# Designing a minibinder against a DUF2240 family protein

The target is a DUF2240 family protein from Methanoplanus, and the sequence shown may be one domain of it.

Target sequence: MLKQTIASPFKSMRKDGLKKNEIIYYLTLDRRWMNKDQAEKVIKIGLEEGLLTKEKDMLSPAFDASSVEIPIGFKPGSEILKRRDPVEEILGRIAEKNKAEISKVTAEMNELIRVNFDGHLSAAAASVILARKYGVPFEEYLSELKKQAKVT

The binder is a 69-residue minibinder, changed a few residues at a time.

Starting design: SFKKIIKKIKRLVKRIIKSGEFKSLEDAMTLIVFEAAEENSNLSDEEDKKFEEVIAEIYKELKKIFESQ

The two are predicted to dock like this:
């Protein structure tokens, strides 16, 4: 699943290299698969596992992305983010409570950050605001959320 | 209670303004939300709406302060 997730933006844009922000935009705003912090984690894991290479400000797949089959309706599963991302856990609980797709909840969070805060709010903080709005418990995640936002 | 949350937010804003402890709006707003959440109590729907509005108003005030420097 991680390999397909990484290949998707390169196949969609028909390019052999993309800037980090182009990959993030694709994963978050175009496909609405994840938030910005999750997209950055996908890139980090891809680099660490040798699925991505970096040359200056360009990222390229370390494999033939055109040979990777991406089925219609492909959506990265939570297993690619099994590193216990507290933001994803909170958004998942909101989606379950509202009987909505997690992509819709993720889009709401991204819009909150953009519209109300001009981008000056971390995803970790935004997830807490949304959890409170929808009555979803979040206190068990606060320690990990603080680490992710690098605020002590 | 909601009053405790508001008191904590006001204290944090004063600290941020006086100390220059935080160099970005994102960091300041993130701290405010987390500290307010630690005073967590089960708020009514009306109190949750007021909470969101207070956080947005604090952002507007901090934005003005950061932009004036």
């Amino acid at each position: 699943m991680l390999k397909q997730t990484i290949a998707s933006p390169f196949k969609s844009m028909r390019k052999d290299g993309l800037k980090k922000n182009e990959i993030i935009y694709y994963l978050t705003l175009d496909r609405r698969w994840m938030n910005k912090d999750q997209a950055e984690k996908v890139i980090k894991i891809g680099l660490e596992e040798g699925l991505l290479t970096k040359e200056k400000d360009m990222l390229s797949p370390a494999f033939d992305a055109s040979s990777v089959e991406i089925p219609i309706g492909f959506k990265p599963g939570s297993e690619i983010l099994k590193r216990r991302d507290p933001v994803e856990e909170i958004l998942g609980r909101i989606a379950e409570k509202n009987k909505a797709e997690i992509s819709k909840v993720t889009a709401e969070m991204n819009e909150l950050i953009r519209v109300n805060f001009d981008g000056h709010l971390s995803a970790a903080a935004a997830s807490v605001i949304l959890a409170r709005k929808y009555g979803v418990p979040f206190e068990e995640y606060l320690s990990e959320l603080k680490k992710q936002a690098k605020v002590t | 209670s909601f009053k405790k949350i508001i008191k904590k937010i006001k204290r944090l804003v004063k600290r941020i303004i006086k100390s220059g402890e935080f160099k970005s709006l994102e960091d300041a707003m993130t701290l405010i939300v987390f500290e307010a959440a630690e005073e967590n109590s089960n708020l009514s729907d009306e109190e949750d709406k007021k909470f969101e509005e207070v956080i947005a108003e604090i952002y507007k005030e901090l934005k003005k302060i950061f932009e004036s420097q």

The binder uses two helices and the loop between them. Helix 2 lies along the target's H120, L121 and S122, then crosses a greasy groove lined by the target's A124, A125, V128, L145 and A149, with K146 at its edge. Helix 3 runs past the target's R132 and I129 towards F117 and D118. The site therefore mixes oily surface with polar loop and scattered charge.

All the structures here are computed models, and each verdict on binding reflects how a structure prediction model scores the interface; nothing has been measured. Each variant is compared with the reference, the best design so far.

## I55M and A56I

What happens when two neighbours on helix 3 both change? I55 rests against the target's F117, while A56 only grazes that same residue. The mutations are I55->M and A56->I.

This variant comes out ahead in the prediction and becomes the new reference. M55 now sits against the target's I129, and I56 reaches N116 and F117. A likely reason is that isoleucine offers more greasy surface than alanine beside F117, though the two mutations aren't separated.

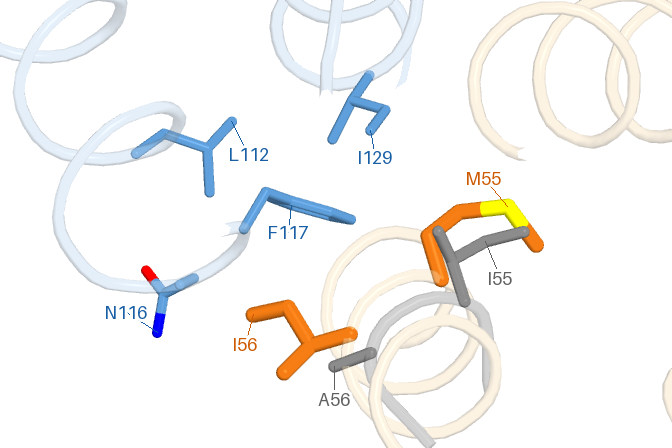
Close-up of I55->M and A56->I, with the old side chains in gray, the new ones in orange and the target's L112, N116, F117 and I129 in blue. Only one of the repeated predictions is pictured each time, with dashes for its possible hydrogen bonds; a bond that most other predictions lack is treated as absent in the text.

## E26K, F34M, E38L and S41F

Can helix 2 take several changes at once? E26 touches the target's H120 and L121. F34 fills the groove between A124 and A149. E38 forms a salt bridge with the target's K146, and S41, in the loop, has only slight contact with R132 and E139. The mutations are E26->K, F34->M, E38->L and S41->F.

The prediction puts this variant level with the reference, which stays. M34 keeps most of the groove contacts, and F41 gains F138, E139 and L142 on the target. L38 loses the salt bridge, as an uncharged side chain must, but the binder's E35 forms one with K146 instead. Gains and losses may simply offset each other.

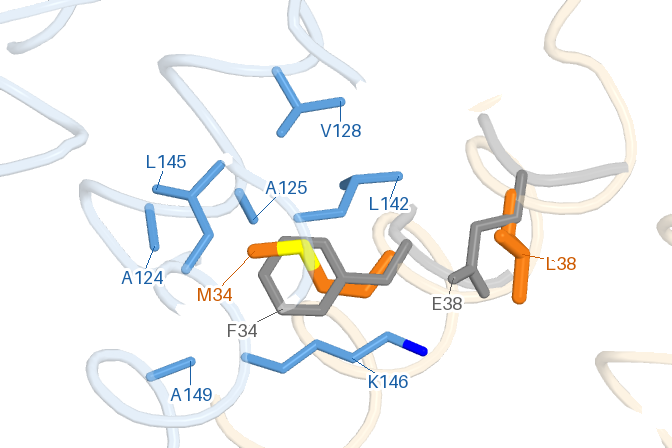
Close-up of F34->M and E38->L with the target's A124, A125, V128, L142, L145, K146 and A149.

## A37L, D48N, F51T and Y59H

How much does the binder depend on its aromatic residues in helix 3? F51 lies against the target's I129 and R132. Y59 touches N116, F117, D118 and H120, with hydrogen bonds to D118 and the backbone of F117. A37 meets F138, and D48 pairs with R132 in a salt bridge. The mutations are A37->L, D48->N, F51->T and Y59->H.

This one is predicted to bind worse, so the reference stays. T51 has no lasting contact with the target, and H59 gives up its bond to D118 for one to H120. The smaller, more polar T51 probably covers less greasy surface, but four mutations share the result.

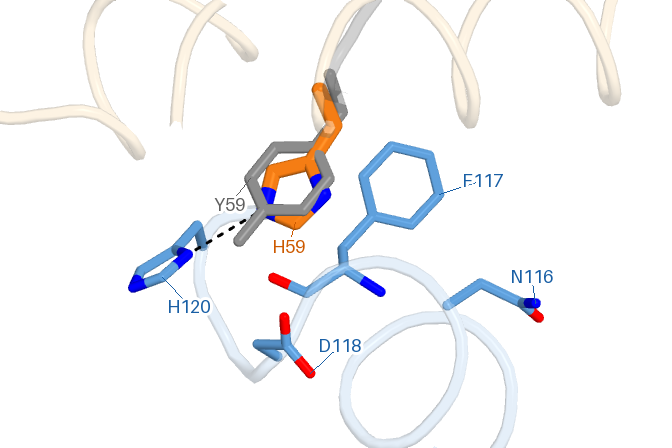
Close-up of Y59->H with the target's N116, F117, D118 and H120.

## L25I and F34I

Do branched side chains suit helix 2? L25 sits on the target's H120, and F34 again fills the groove. The mutations are L25->I and F34->I.

There is no real change in the prediction, and the reference is kept. I25 holds on to H120, but I34 touches only L145 and K146. Such a loss might be expected to cost something, and the contacts don't explain why it doesn't.

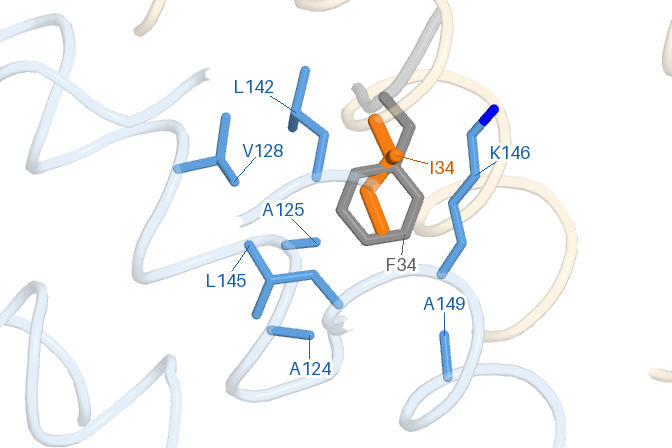
Close-up of F34->I with the target's A124, A125, V128, L142, L145, K146 and A149.

## E21Q, E26K, T30D and D48N

What do four changes in polar or charged positions do? E21 has no lasting contact with the target. E26 touches H120 and L121. T30 bonds to S122 through both its side chain and its backbone, and lies near A125 and V151. D48 has its salt bridge with R132. The mutations are E21->Q, E26->K, T30->D and D48->N.

The variant is predicted to bind better, and all four mutations are carried forward. K26 also touches S122, D30 keeps both bonds to S122, and N48 replaces the salt bridge with a hydrogen bond to R132. These shifts are small, and they don't show where the gain comes from.

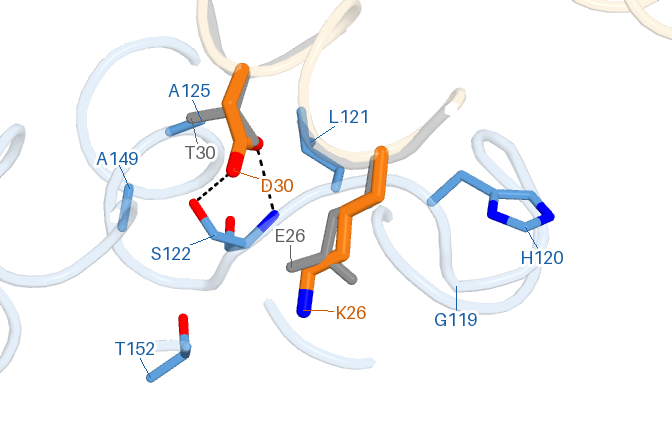
Close-up of T30->D and E26->K with the target's G119, H120, L121, S122, A125, A149 and T152.

## L25S and Y59L

What if a greasy residue turns polar while a polar aromatic turns greasy? L25 covers the target's H120, and Y59 has its contacts and hydrogen bonds around F117 and D118. The mutations are L25->S and Y59->L.

The prediction places this variant behind, and the reference stays. S25 scarcely reaches H120, and L59 keeps only F117. Leucine can't form side-chain hydrogen bonds, which probably hurts beside D118, though L25->S may contribute as well.

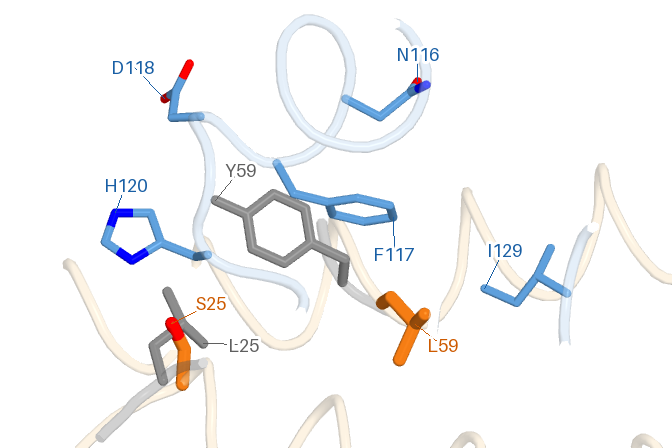
Close-up of Y59->L and L25->S with the target's N116, F117, D118, H120 and I129.

## F34D and E52K

Can either of these positions take a new charge? F34 occupies the groove. E52 touches the target's L112 and I129 and forms a salt bridge with K133, although it also sits near the negative E108. The mutations are F34->D and E52->K.

This variant falls far behind in the prediction, and the reference is unchanged. D34 touches only K146, and K52 now sits near K133, positive beside positive. An acid is a poor match for a greasy groove, so F34->D is a likely culprit, but the pair can't be split.

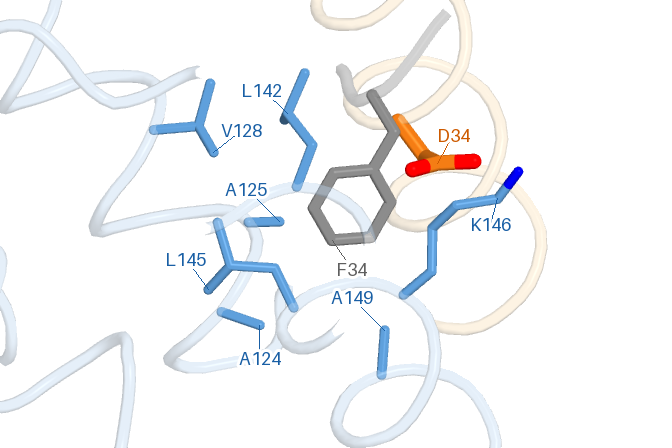
Close-up of F34->D with the target's A124, A125, V128, L142, L145, K146 and A149.

## L25F and D30S

Does H120 care whether its greasy partner is aromatic, and does S122 need an acid? L25 covers H120, while D30 bonds to S122 and touches A125. The mutations are L25->F and D30->S.

The variant scores about the same in the prediction, so the reference stays. F25 still covers H120, and S30 keeps both hydrogen bonds to S122 while losing its contact with A125. Both new residues can plausibly do the old jobs.

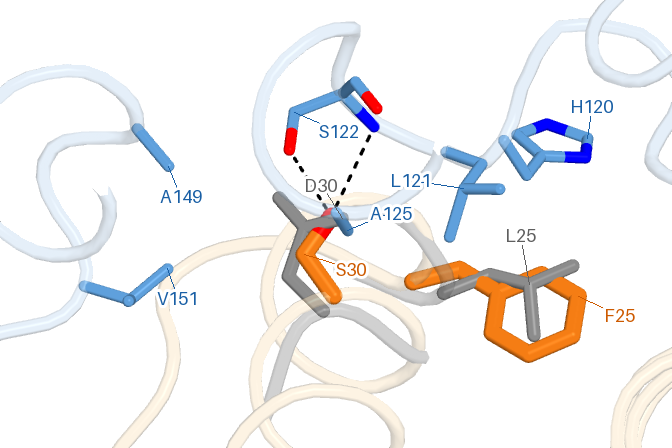
Close-up of D30->S and L25->F with the target's H120, L121, S122, A125, A149 and V151.

## K26H and N48A

Are these two polar side chains needed? K26 lies over the target's H120, L121 and S122, and N48 has a hydrogen bond to R132. The mutations are K26->H and N48->A.

The prediction sees little difference, and the reference holds. H26 bonds to the backbone of G119, L121 and S122, whereas A48 loses the bond to R132. The new bonds may make up for the lost one.

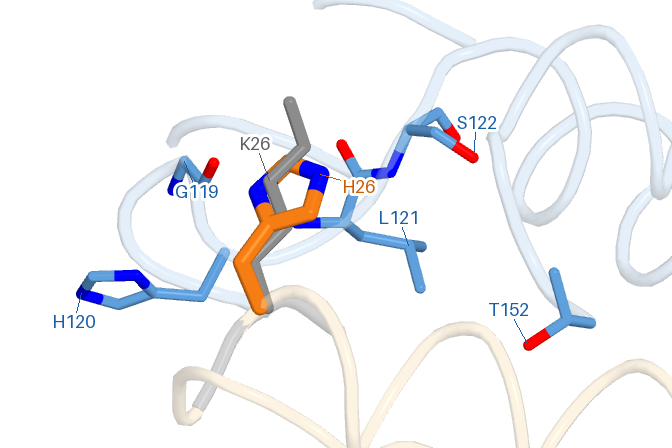
Close-up of K26->H with the target's G119, H120, L121, S122 and T152.

## K49H and K63H

How much do two lysines on helix 3 matter? K49 comes only marginally near the target's K133, and K63 forms a salt bridge with D118. The mutations are K49->H and K63->H.

The variant stays level in the prediction, and nothing is carried forward. H49 is as marginal as K49 was, and H63 has no lasting contact. The salt bridge to D118 seems to add little to the predicted binding.

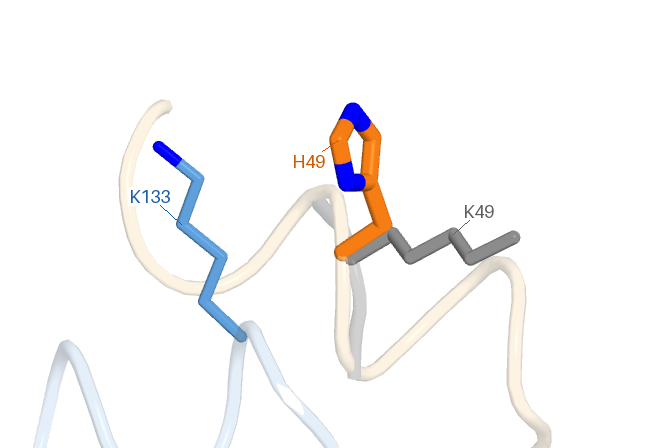
Close-up of K49->H with the target's K133.

## F51V and M55R

What if F51 shrinks while M55 gains a charge? F51 lies against the target's I129 and R132, and M55 against I129. The mutations are F51->V and M55->R.

Once more the prediction shows no clear change, and the reference stays. V51 is smaller and loses its target contacts, while R55 touches both F117 and I129. That added contact may compensate.

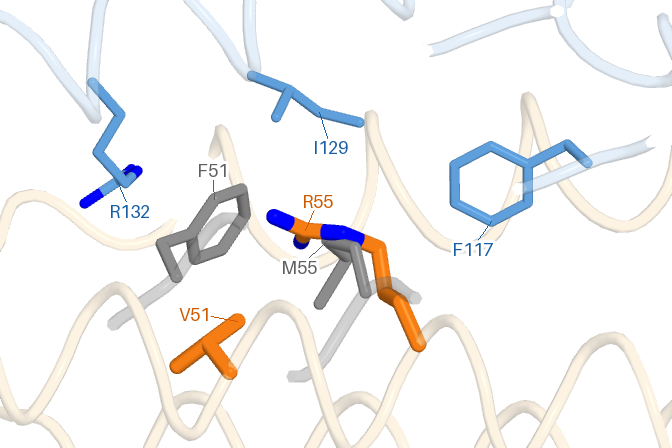
Close-up of M55->R and F51->V with the target's F117, I129 and R132.

## F51D and Y59M

Would an acid facing R132 help, alongside a flexible greasy residue near F117? F51 touches I129 and R132, and Y59 has its usual contacts and bonds. The mutations are F51->D and Y59->M.

The variant is predicted to bind worse, and the reference remains. D51 does form a salt bridge with R132 but leaves I129, while M59 keeps F117 and H120 without the hydrogen bonds. The new charge pair apparently doesn't cover the combined losses.

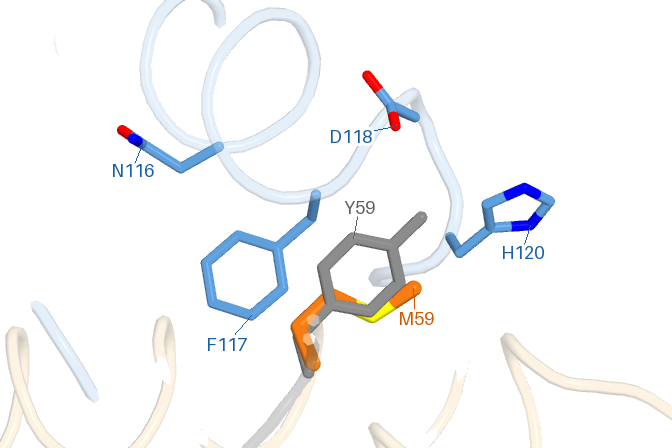
Close-up of Y59->M with the target's N116, F117, D118 and H120.

## M29L and A37L

Is there room for more leucine on helix 2? M29 touches the target's F117 and L121, and A37 touches F138, with a backbone hydrogen bond to R132. The mutations are M29->L and A37->L.

The result lands behind in the prediction, so the reference stays. Yet L29 adds H120, and L37 reaches V128, R132, F138 and L142. The contacts don't explain the loss; a longer list of them is evidently no guarantee.

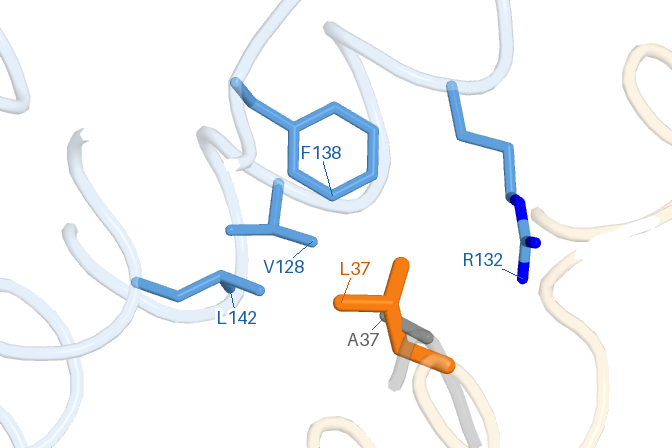
Close-up of A37->L with the target's V128, R132, F138 and L142.

## L25T and L43K

What if two leucines become polar? L25 covers H120, and L43, in the loop, lies against R132. The mutations are L25->T and L43->K.

The prediction ranks this variant worse, and the reference is kept. T25 still touches H120, but K43 scarcely meets R132. Two positive side chains repel, which may explain the lost contact, though either mutation could be to blame.

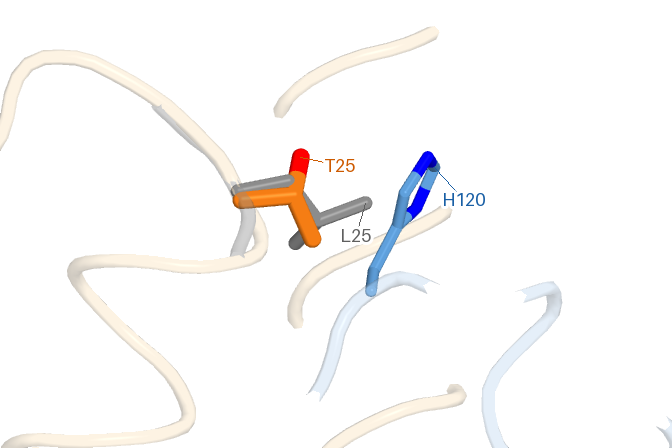
Close-up of L25->T with the target's H120.

## F51L and Y59L

Can plain leucine replace both aromatics? F51 touches I129 and R132, and Y59 combines greasy contact with hydrogen bonds. The mutations are F51->L and Y59->L.

This variant also trails in the prediction, leaving the reference in place. L51 keeps R132 but not I129, and L59 keeps only F117. Losing the tyrosine's polar group is again a likely part of the cost.

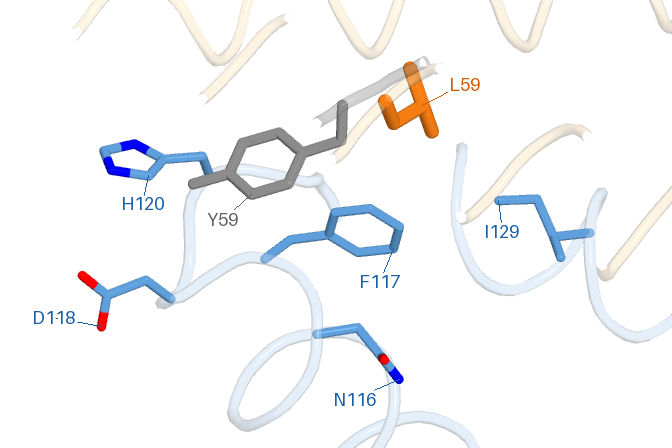
Close-up of Y59->L with the target's N116, F117, D118, H120 and I129.

## E52M and Y59M

Does methionine at 59 fare differently beside an uncharged residue 52? E52 has its salt bridge with K133 and its awkward neighbour E108, and Y59 its bonds to D118 and F117. The mutations are E52->M and Y59->M.

The two designs are about equal in the prediction, and the reference stays. M52 still touches L112, I129 and K133, and M59 keeps F117 and H120. Removing the repulsion from E108 may offset the lost polar contacts.

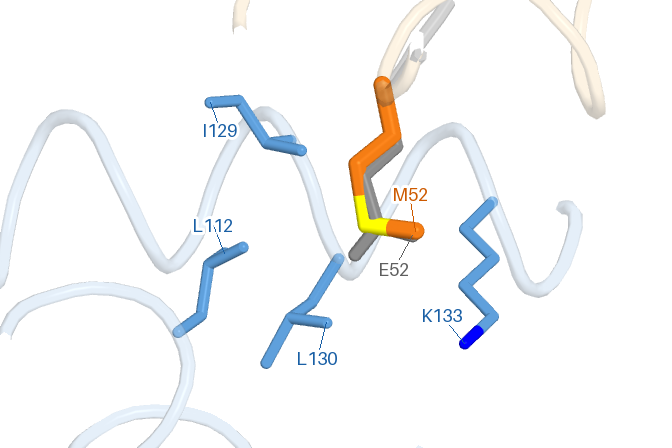
Close-up of E52->M with the target's L112, I129, L130 and K133.

## N40F and S41P

What can the loop between the helices contribute? N40 makes a backbone hydrogen bond to the target's R132, and S41 lightly touches R132 and E139. The mutations are N40->F and S41->P.

This variant comes out ahead in the prediction and becomes the reference. F40 keeps the backbone bond, and P41 still brushes R132. Elsewhere, A37 gains L142 and M55 gains F117, while M29 loses L121. These modest changes don't account for the gain.

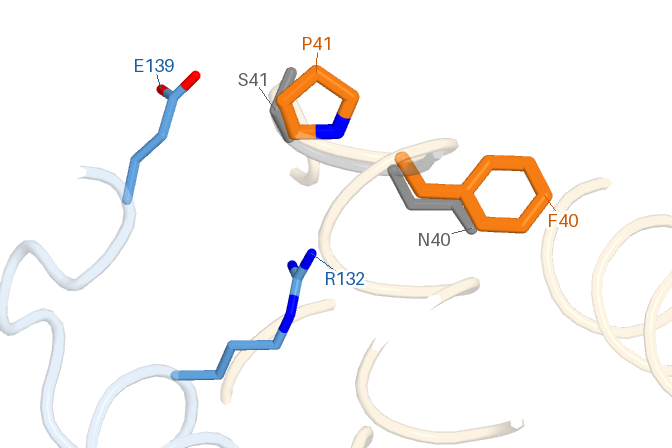
Close-up of N40->F and S41->P with the target's R132 and E139.

## The final design

That last variant is the best overall, and is predicted to bind far better than the starting design. It carries I55->M, A56->I, E21->Q, E26->K, T30->D, D48->N, N40->F and S41->P.

Final design: SFKKIIKKIKRLVKRIIKSGQFKSLKDAMDLIVFEAAEEFPNLSDEENKKFEEVMIEIYKELKKIFESQ

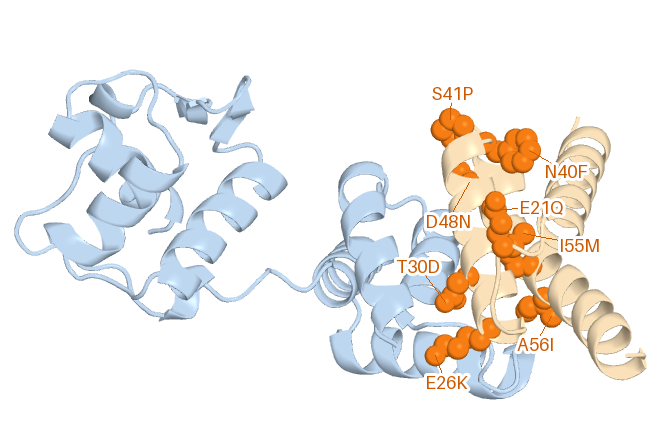
The whole final complex, with the target in pale blue, the binder in pale orange and the side chains that differ from the start as orange spheres.

## What this target wants from a binder

The predictions favor a greasy residue at 34, in the target's groove. Phenylalanine, methionine and isoleucine all appear in variants that hold level or better, while aspartate appears in the one that falls furthest. Position 25, over H120, follows a similar pattern: leucine, isoleucine and phenylalanine hold up, but serine and threonine occur only in variants that fall behind.

At 59, tyrosine is the safest choice, since it offers both an aromatic face for F117 and hydrogen bonds near D118. Histidine and leucine appear only in losing variants, and methionine gives one loss and one tie. Next to it, methionine at 55 and isoleucine at 56 arrive together in a winning variant.

Position 30 wants a small polar residue that can bond to S122, and both aspartate and serine serve. Positions 26 and 48 are forgiving, and the salt bridge from K63 to D118 looks dispensable. At 51, bulk alone doesn't settle the matter: valine ties, while leucine, threonine and aspartate sit in losing combinations.

What to avoid, above all, is a charge in the groove. Lysine at 52, near K133, and at 43, near R132, also look risky, as does leucine at 37, which is in two losing variants. Every variant here combines mutations, so these lessons are leads to test one at a time, not settled rules.